# Interface mutations in a minibinder against a DinB-like protein

The target is a DinB-like domain-containing protein from Bacteroidota.

Target sequence: MNKAQIIHELQEKHQAFTDYLEPMNQSDFLFAQPHKWSAGQQLDHLVKSTKPLLLSIRLPKFVLKLVFGKANRASKTYEGLVEKYQLKLQEGGRASAAFIPPPIDFEQKSALSNQLNKIIQQLTKGISHFTEKDLDTIILPHPLLGKITYREMMYFTICHVQHHQGLIKKALQERQH

Starting binder sequence: MTPAEREAVRRVEELAERLERDPNLLEILAEEMEQVDDEIRGTVEDQIILAAVVLAQFRMAAQ

A model of the two together, with the target as the first chain:
């Protein structure tokens, strides 16, 4: 995907997620299978996972290159990045204890959803100032994927929201059976 | 890399390691940095703090 496609997919997929949550009642929002997260916890997790990206945009690009380094390889395709992520999840990738979501009340749904959409709006505004070369040159650390390019981190951010939306849908479907 | 740049990177790494050991302080600083304008171009100190916050958050990010 090029920069314009990445911006579109980031906005579309996060809006689709928050639109999915909007009509959700309290019982569905708070429901959690044993040892799994509620929809509220999935939403809180996505907010916390995207904040570092927003903050990274506020650093000058030369500072990002100085602190995090430069890529020594080409960016993966979107499909290649998603495949690697799914493989790492199957190998038992877990959140660190510091980022396990607390219980999230139903009253927090609207505020957290608005916060997520605001983060994505600001992230996509910041990315619009990146060149295609910057997206492939600047690297960021990922706790599961290792050092990846900024483009690959954007691919992760797109598939990540879809992954967590899928987990919510699956849990609610399994509850009804 | 200049000696000043090398020292700045060392300070970023040192602060990030402290923030990884203090999740409450990390959260407070991250929230304060969210309220700053789109780009921090002020002091080198502000850039060191923000870089350390970003580095610590990525190392600790949930999946």
């Amino acid at each position: 995907m090029n920069k314009a496609q990445i911006i579109h997919e980031l906005q579309e997929k996060h809006q689709a997620f928050t639109d999915y949550l909007e009509p959700m009642n309290q019982s569905d929002f708070l429901f959690a299978q044993p040892h799994k997260w509620s929809a509220g916890q999935q939403l809180d997790h996505l907010v916390k996972s995207t904040k570092p990206l927003l903050l990274s945009i506020r650093l000058p690009k030369f500072v990002l290159k100085l602190v995090f380094g430069k890529a020594n390889r080409a960016s993966k395709t979107y499909e290649g990045l998603v495949e690697k992520y799914q493989l790492k999840l199957q190998e038992g990738g877990r959140a660190s204890a510091a980022f396990i979501p607390p219980p999230i009340d139903f009253e927090q749904k609207s505020a957290l959803s608005n916060q997520l959409n605001k983060i994505i709006q600001q992230l996509t505004k910041g990315i619009s100032h990146f060149t295609e070369k910057d997206l492939d040159t600047i690297i960021l650390p990922h706790p599961l994927l290792g050092k990846i390019t900024y483009r690959e981190m954007m691919y992760f951010t797109i598939c990540h929201v879809q992954h967590h939306q899928g987990l919510i849908k699956k849990a609610l479907q399994e509850r009804q059976h | 890399m200049t000696p000043a740049e090398r020292e700045a990177v060392r300070r970023v790494e040192e602060l990030a390691e402290r923030l990884e050991r203090d999740p409450n302080l990390l959260e407070i600083l991250a929230e304060e940095m969210e309220q700053v304008d789109d780009e921090i171009r002020g002091t080198v100190e502000d850039q060191i703090i923000l870089a350390a916050v970003v580095l610590a958050q990525f190392r600790m990010a949930a999946q």

All structures and outcomes described here are computational predictions, evaluated at the binding interface rather than measured.

## V36W/E39M/V54F

In the starting binder, V36 makes a backbone hydrogen bond to target R58, E39 grazes target R58 and P60, and V54 rests against target L55, S56 and F68. The predicted effect of replacing all three is strongly negative. No reliable complex is modelled; the added bulk may obstruct docking, but no single mutation can be blamed.

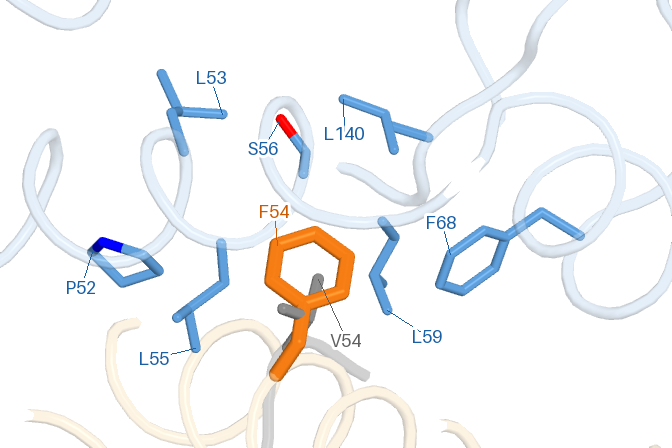
V54F near target P52, L55, S56, L59 and F68, with the old side chain gray, the new one orange and target residues blue. Each close-up shows one of several predicted models, with close polar atoms joined by dashes; only those that persist from model to model count as bonds in the text.

## E5R

Binder E5, in the first helix, lies against target L66. With arginine here, predicted binding is reduced. R5 only brushes L66, and a distant hydrogen bond from binder Q63 to target H142 disappears, suggesting that the binder sits less snugly.

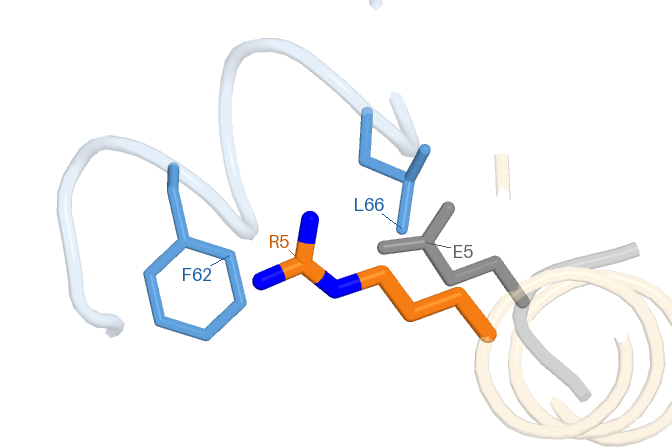
E5R beside target F62 and L66.

## L50M

Binder L50, in the fourth helix, contacts target L55, R58 and L59. The methionine variant underperforms in silico. M50 keeps R58 and L59 but loses target L55, and binder I40 loses its backbone hydrogen bond to target R58. Although binder D38 gains a salt bridge to R58, branched leucine probably fits this patch better.

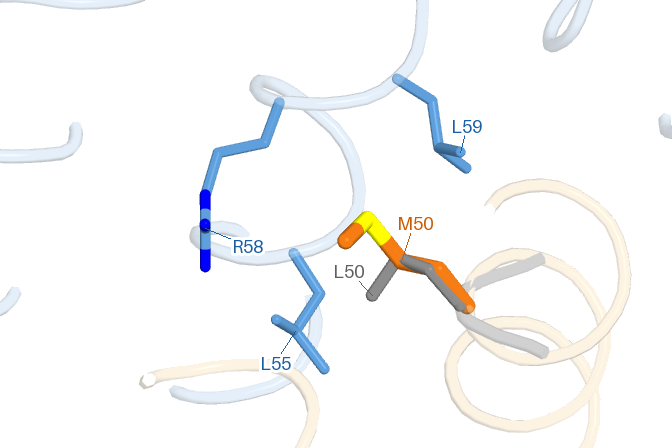
L50M with target L55, R58 and L59.

## R59W

Binder R59, late in the fourth helix, makes only marginal contact with target P143. Tryptophan sharply reduces predicted binding. The binder has no dependable placement, so contacts cannot explain why such a peripheral position matters.

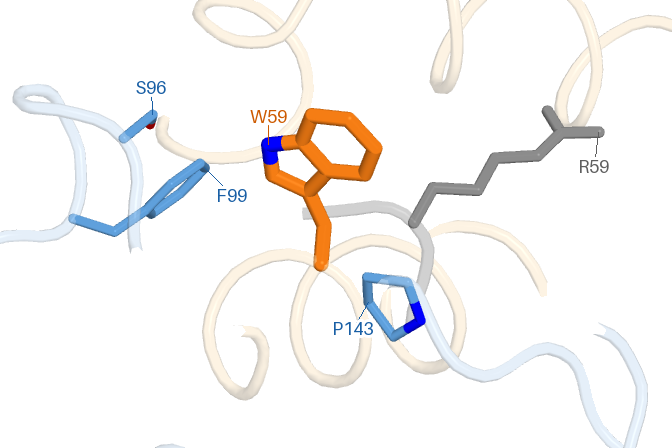
R59W near target S96, F99 and P143.

## D38E/I40F/R59Y

Binder D38 skims target R58 and K125, I40 shares a backbone hydrogen bond with target R58, and R59 lightly touches target P143. The combined variant underperforms by a wide margin in silico and yields no trustworthy complex. Both variants that put an aromatic ring at position 59 behave this way, although the two third-helix mutations could also be responsible here.

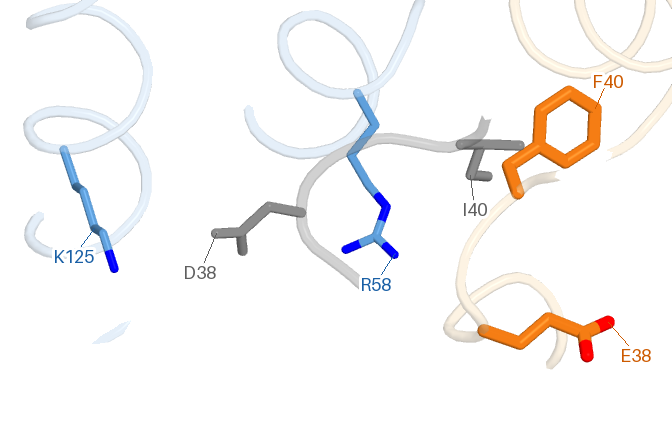
I40F and D38E with target R58 and K125.

## V54I

Binder V54 projects from the fourth helix toward target L55, S56 and F68. Isoleucine improves predicted binding, and this variant becomes the running best. I54 retains those partners and adds target L59, which binder Q47 also picks up, while binder A51 shifts from target L59 to V67. One extra carbon probably fills spare hydrophobic space while preserving the branched shape.

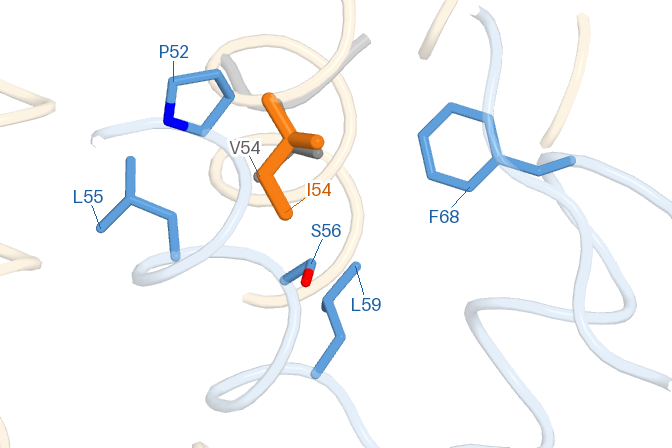
V54I among target P52, L55, S56, L59 and F68.

## E5D

This mutation shortens binder E5, which leans on target L66, while keeping its charge. Predicted binding is essentially unchanged, and E5 is retained. D5 still contacts L66, so the contrast with arginine may reflect preservation of that contact or of the negative charge.

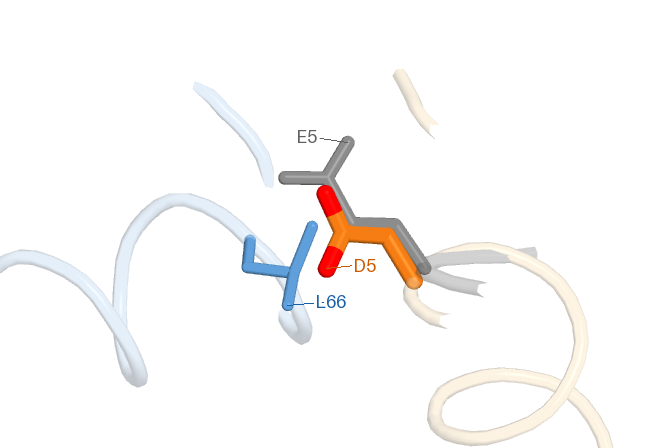
E5D beside target L66.

## Q57M

Binder Q57, in the fourth helix, sits against target P52. The predicted effect of methionine is positive, and Q57M joins V54I in the running best. M57 contacts both target K51 and P52, and binder E34 gains a hydrogen bond to target Q115. A nonpolar side chain plausibly suits the proline ring and the lysine's hydrocarbon stem better than an amide does.

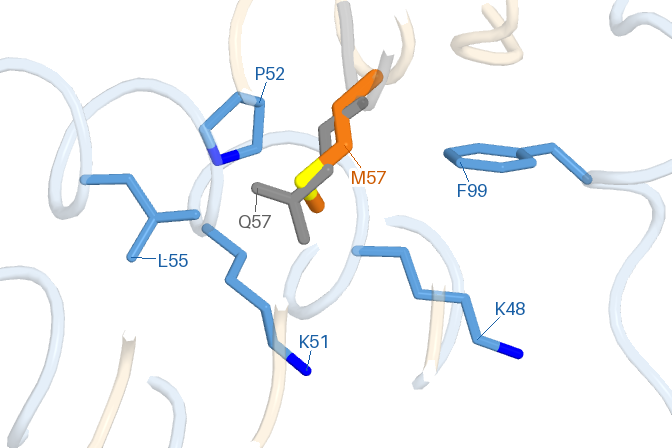
Q57M with target K48, K51, P52, L55 and F99.

## M33D

Binder M33, in the second helix, touches target L55. Aspartate reduces predicted binding relative to the running best. D33 finds no stable partner, binder E34 loses its links to target K51 and Q115, and binder V36 loses its hydrogen bond to target R58. The likely cost in this background is trading a hydrophobic contact for an unpaired charge.

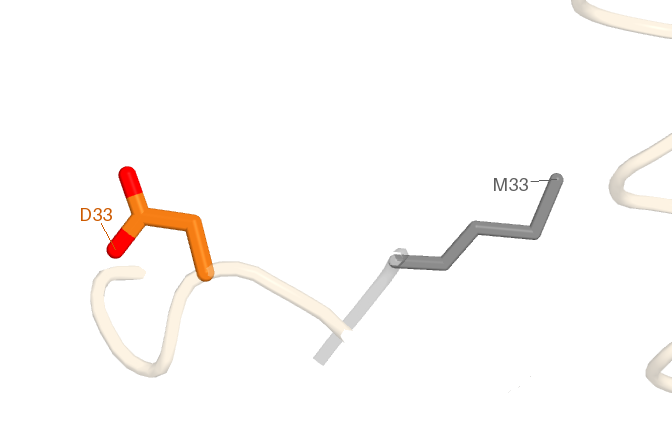
M33D, with the old binder overlaid on the new pose and no target residue close enough to draw.

## A8F

Binder A8, in the first helix, has no consistent target contact. Phenylalanine leaves predicted binding about the same and is not adopted at this step. F8 reaches target V63, L66 and V67, but covering this hydrophobic patch is apparently insufficient by itself.

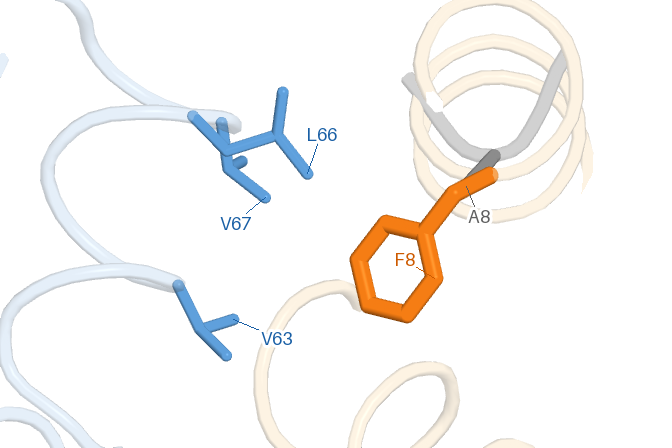
A8F with target V63, L66 and V67.

## L55W/M57W/F58W

Along the fourth helix, binder L55 contacts target F68 and P141, M57 contacts target K51 and P52, and F58 nestles among target P52, L53, L140, P141 and M153. With three tryptophans, predicted binding is greatly reduced. W58 keeps the same partners, W57 adds target K48 and F99, and W55 trades target P141 for V67. Binder M33 and Q63 lose contacts, suggesting that the large rings together disturb the fit elsewhere.

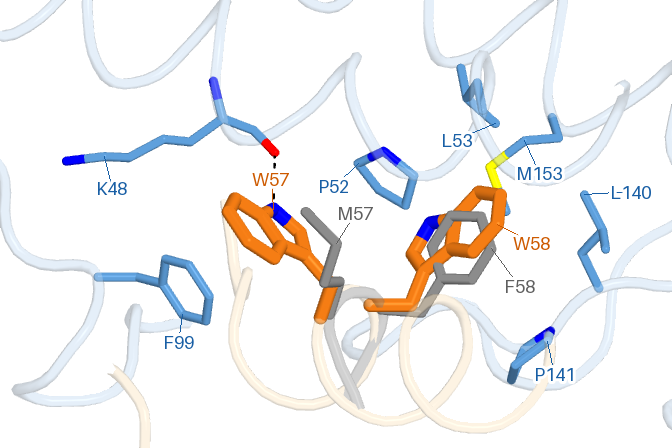
F58W and M57W with target K48, P52, L53, F99, L140, P141 and M153.

## L55H

Binder L55 lies against target F68 and P141. Substituting histidine has a negative predicted effect. H55 contacts only F68, and binder M33 loses its contact with target L55. A polar ring is probably a poorer match for this nonpolar surface.

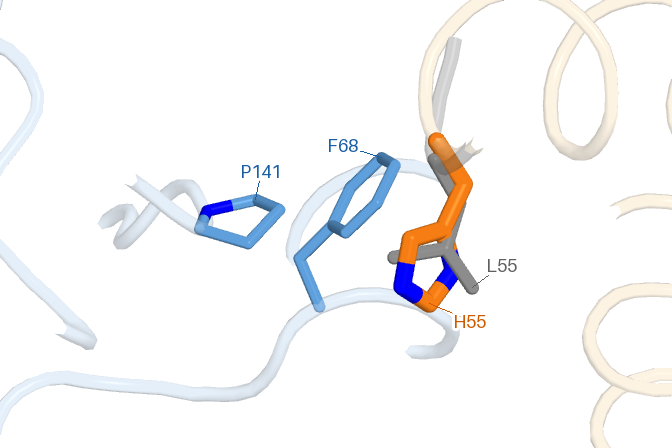
L55H beside target F68 and P141.

## V36D/F58M/M60Y

Binder V36 hydrogen-bonds through its backbone to target R58, F58 occupies the hydrophobic pocket containing target M153, and M60 touches target F99. This variant underperforms in silico. D36 and Y60 preserve the earlier contacts, whereas M58 no longer reaches M153, and several contacts rearrange around target R58. Incomplete filling of the pocket is a plausible cause, though it is not isolated.

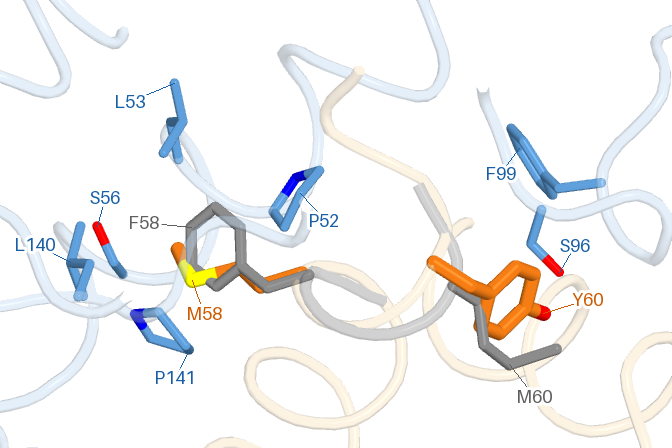
F58M and M60Y with target P52, L53, F99, L140 and P141.

## L26A

Binder L26, in the second helix, only just reaches target F99. Truncation to alanine reduces predicted binding. A26 has no lasting target contact, and binder M33 comes away from target L55. The leucine may act indirectly, by supporting the arrangement of the binder's helices.

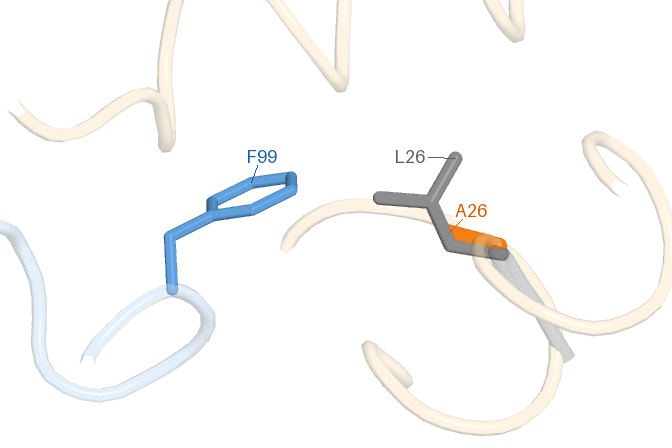
L26A near target F99.

## A8F/M33D/D46Y

Binder M33 contacts target L55, while A8 and the fourth-helix residue D46 have no steady target partners. Together, the three mutations improve predicted binding, and all enter the running best. F8 covers target V63, L66 and V67, and D33 now touches target L55 and forms a salt bridge with target R58. Y46 makes no consistent target contact.

Alone, A8F is neutral and M33D is negative, so the gain appears to depend on context. Y46 might reshape the binder so that D33 can pair with R58, but D46Y is never tested separately.

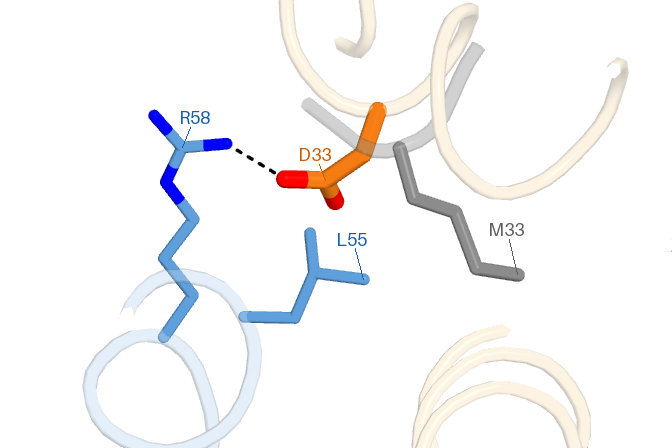
M33D with target L55 and R58.

## A62Q

Binder A62, near the C-terminus, rests on target P143. The predicted effect of glutamine is neutral, and alanine stays. Q62 hydrogen-bonds to target H45, S96 and F99 and lies against F99 instead of P143. These bonds may only repay the cost of removing polar groups from water.

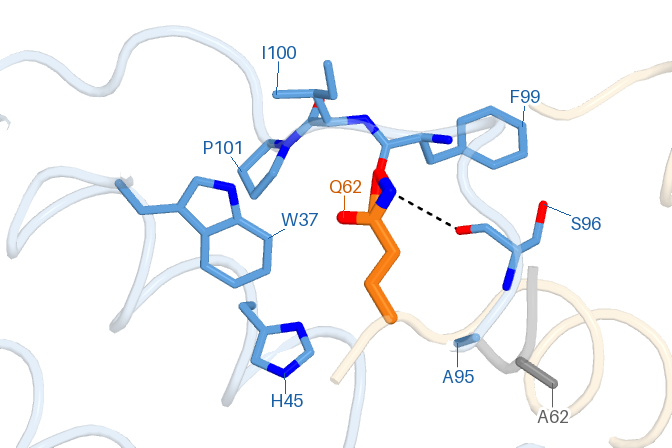
A62Q near target H45, S96 and F99, with the old binder overlaid on the new pose.

## F58R

Binder F58 fills the pocket formed by target P52, L53, L140, P141 and M153. With arginine, the predicted effect is strongly negative. The new side chain hydrogen-bonds to the backbone of target S49 and P141 but loses L53 and L140. Those bonds probably cannot offset burying a charge and giving up the aromatic packing.

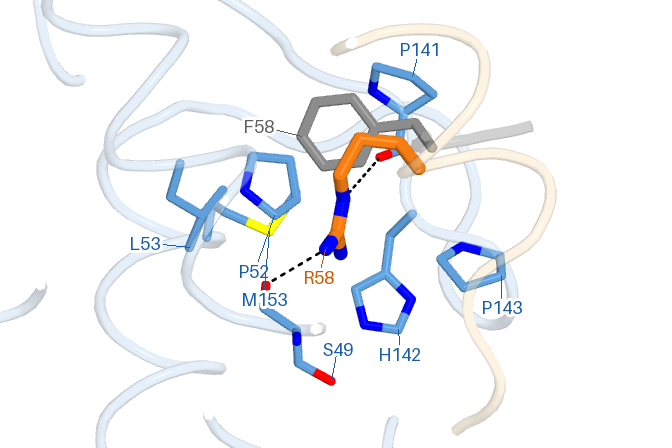
F58R among target S49, P52, L53, P141 and M153.

## E34K/Q47M/M60I

Binder E34 forms salt bridges with target K51 and R58, Q47 contacts target L59 and P60, and M60 grazes target F99. Predicted binding is reduced for the combination. K34 places a positive charge near target K51, M47 keeps the same partners, and I60 has no stable contact. Replacing attraction with repulsion is the likeliest explanation, although the three effects are not separated.

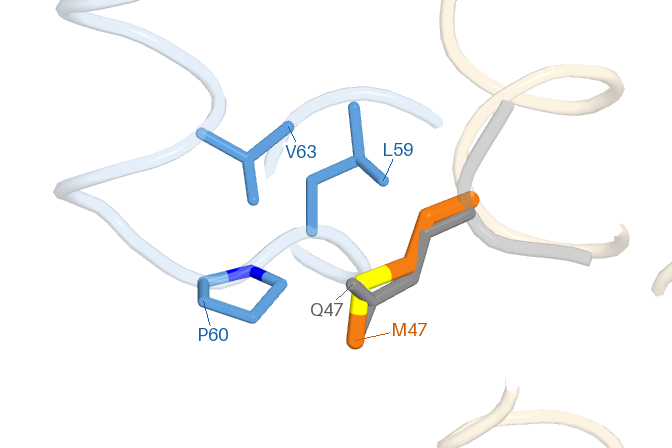
Q47M with target L59, P60 and V63.

## L55I

In the running best, binder L55 contacts target F68. Isoleucine leaves predicted binding effectively unchanged, so leucine is kept. I55 also contacts F68, suggesting that either aliphatic shape serves here.

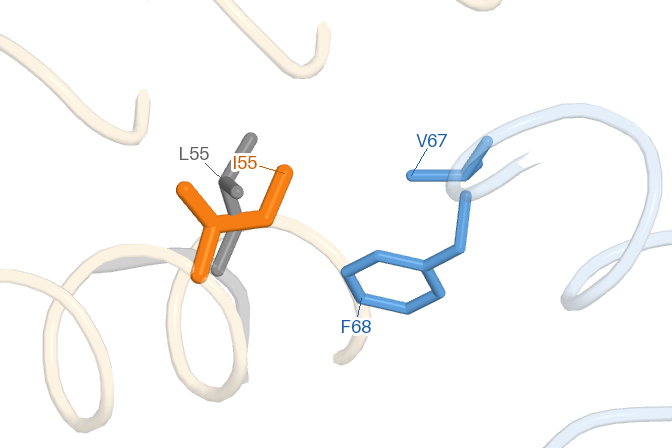
L55I beside target V67 and F68.

## A8F/M33D/D46Y/V54I/Q57M

The best design overall carries these five mutations. It far outperforms the starting binder in silico, and its interface is modelled with confidence.

Final binder sequence: MTPAEREFVRRVEELAERLERDPNLLEILAEEDEQVDDEIRGTVEYQIILAAVILAMFRMAAQ

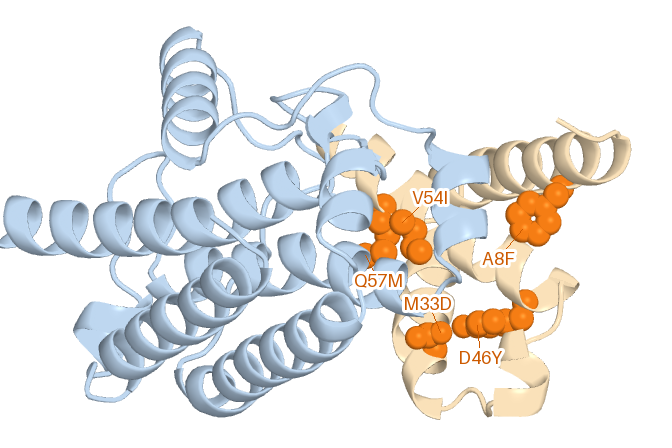
The final complex, with the target pale blue, the binder pale orange and side chains that differ from the start shown as orange spheres.

The predictions favor a closely fitted hydrophobic face on the binder's fourth helix. It comprises phenylalanine at 58 for the pocket around target L53, L140 and M153, isoleucine at 54 and leucine at 50 against target L55 and L59, methionine at 57 over target K51 and P52, and leucine or isoleucine at 55 against target F68. The first helix covers target V63, L66 and V67, with either acidic residue accepted at position 5. Acidic second-helix residues at 31, 33 and 34 complement target K51 and R58, although D33 is favored only alongside F8 and Y46.

The predictions disfavor arginine at binder positions 5 and 58, histidine at 55, methionine at 50, tryptophan at 59 and truncation of L26. With less certainty about the individual mutations, they also argue against lysine at 34 and against adding several bulky rings at once.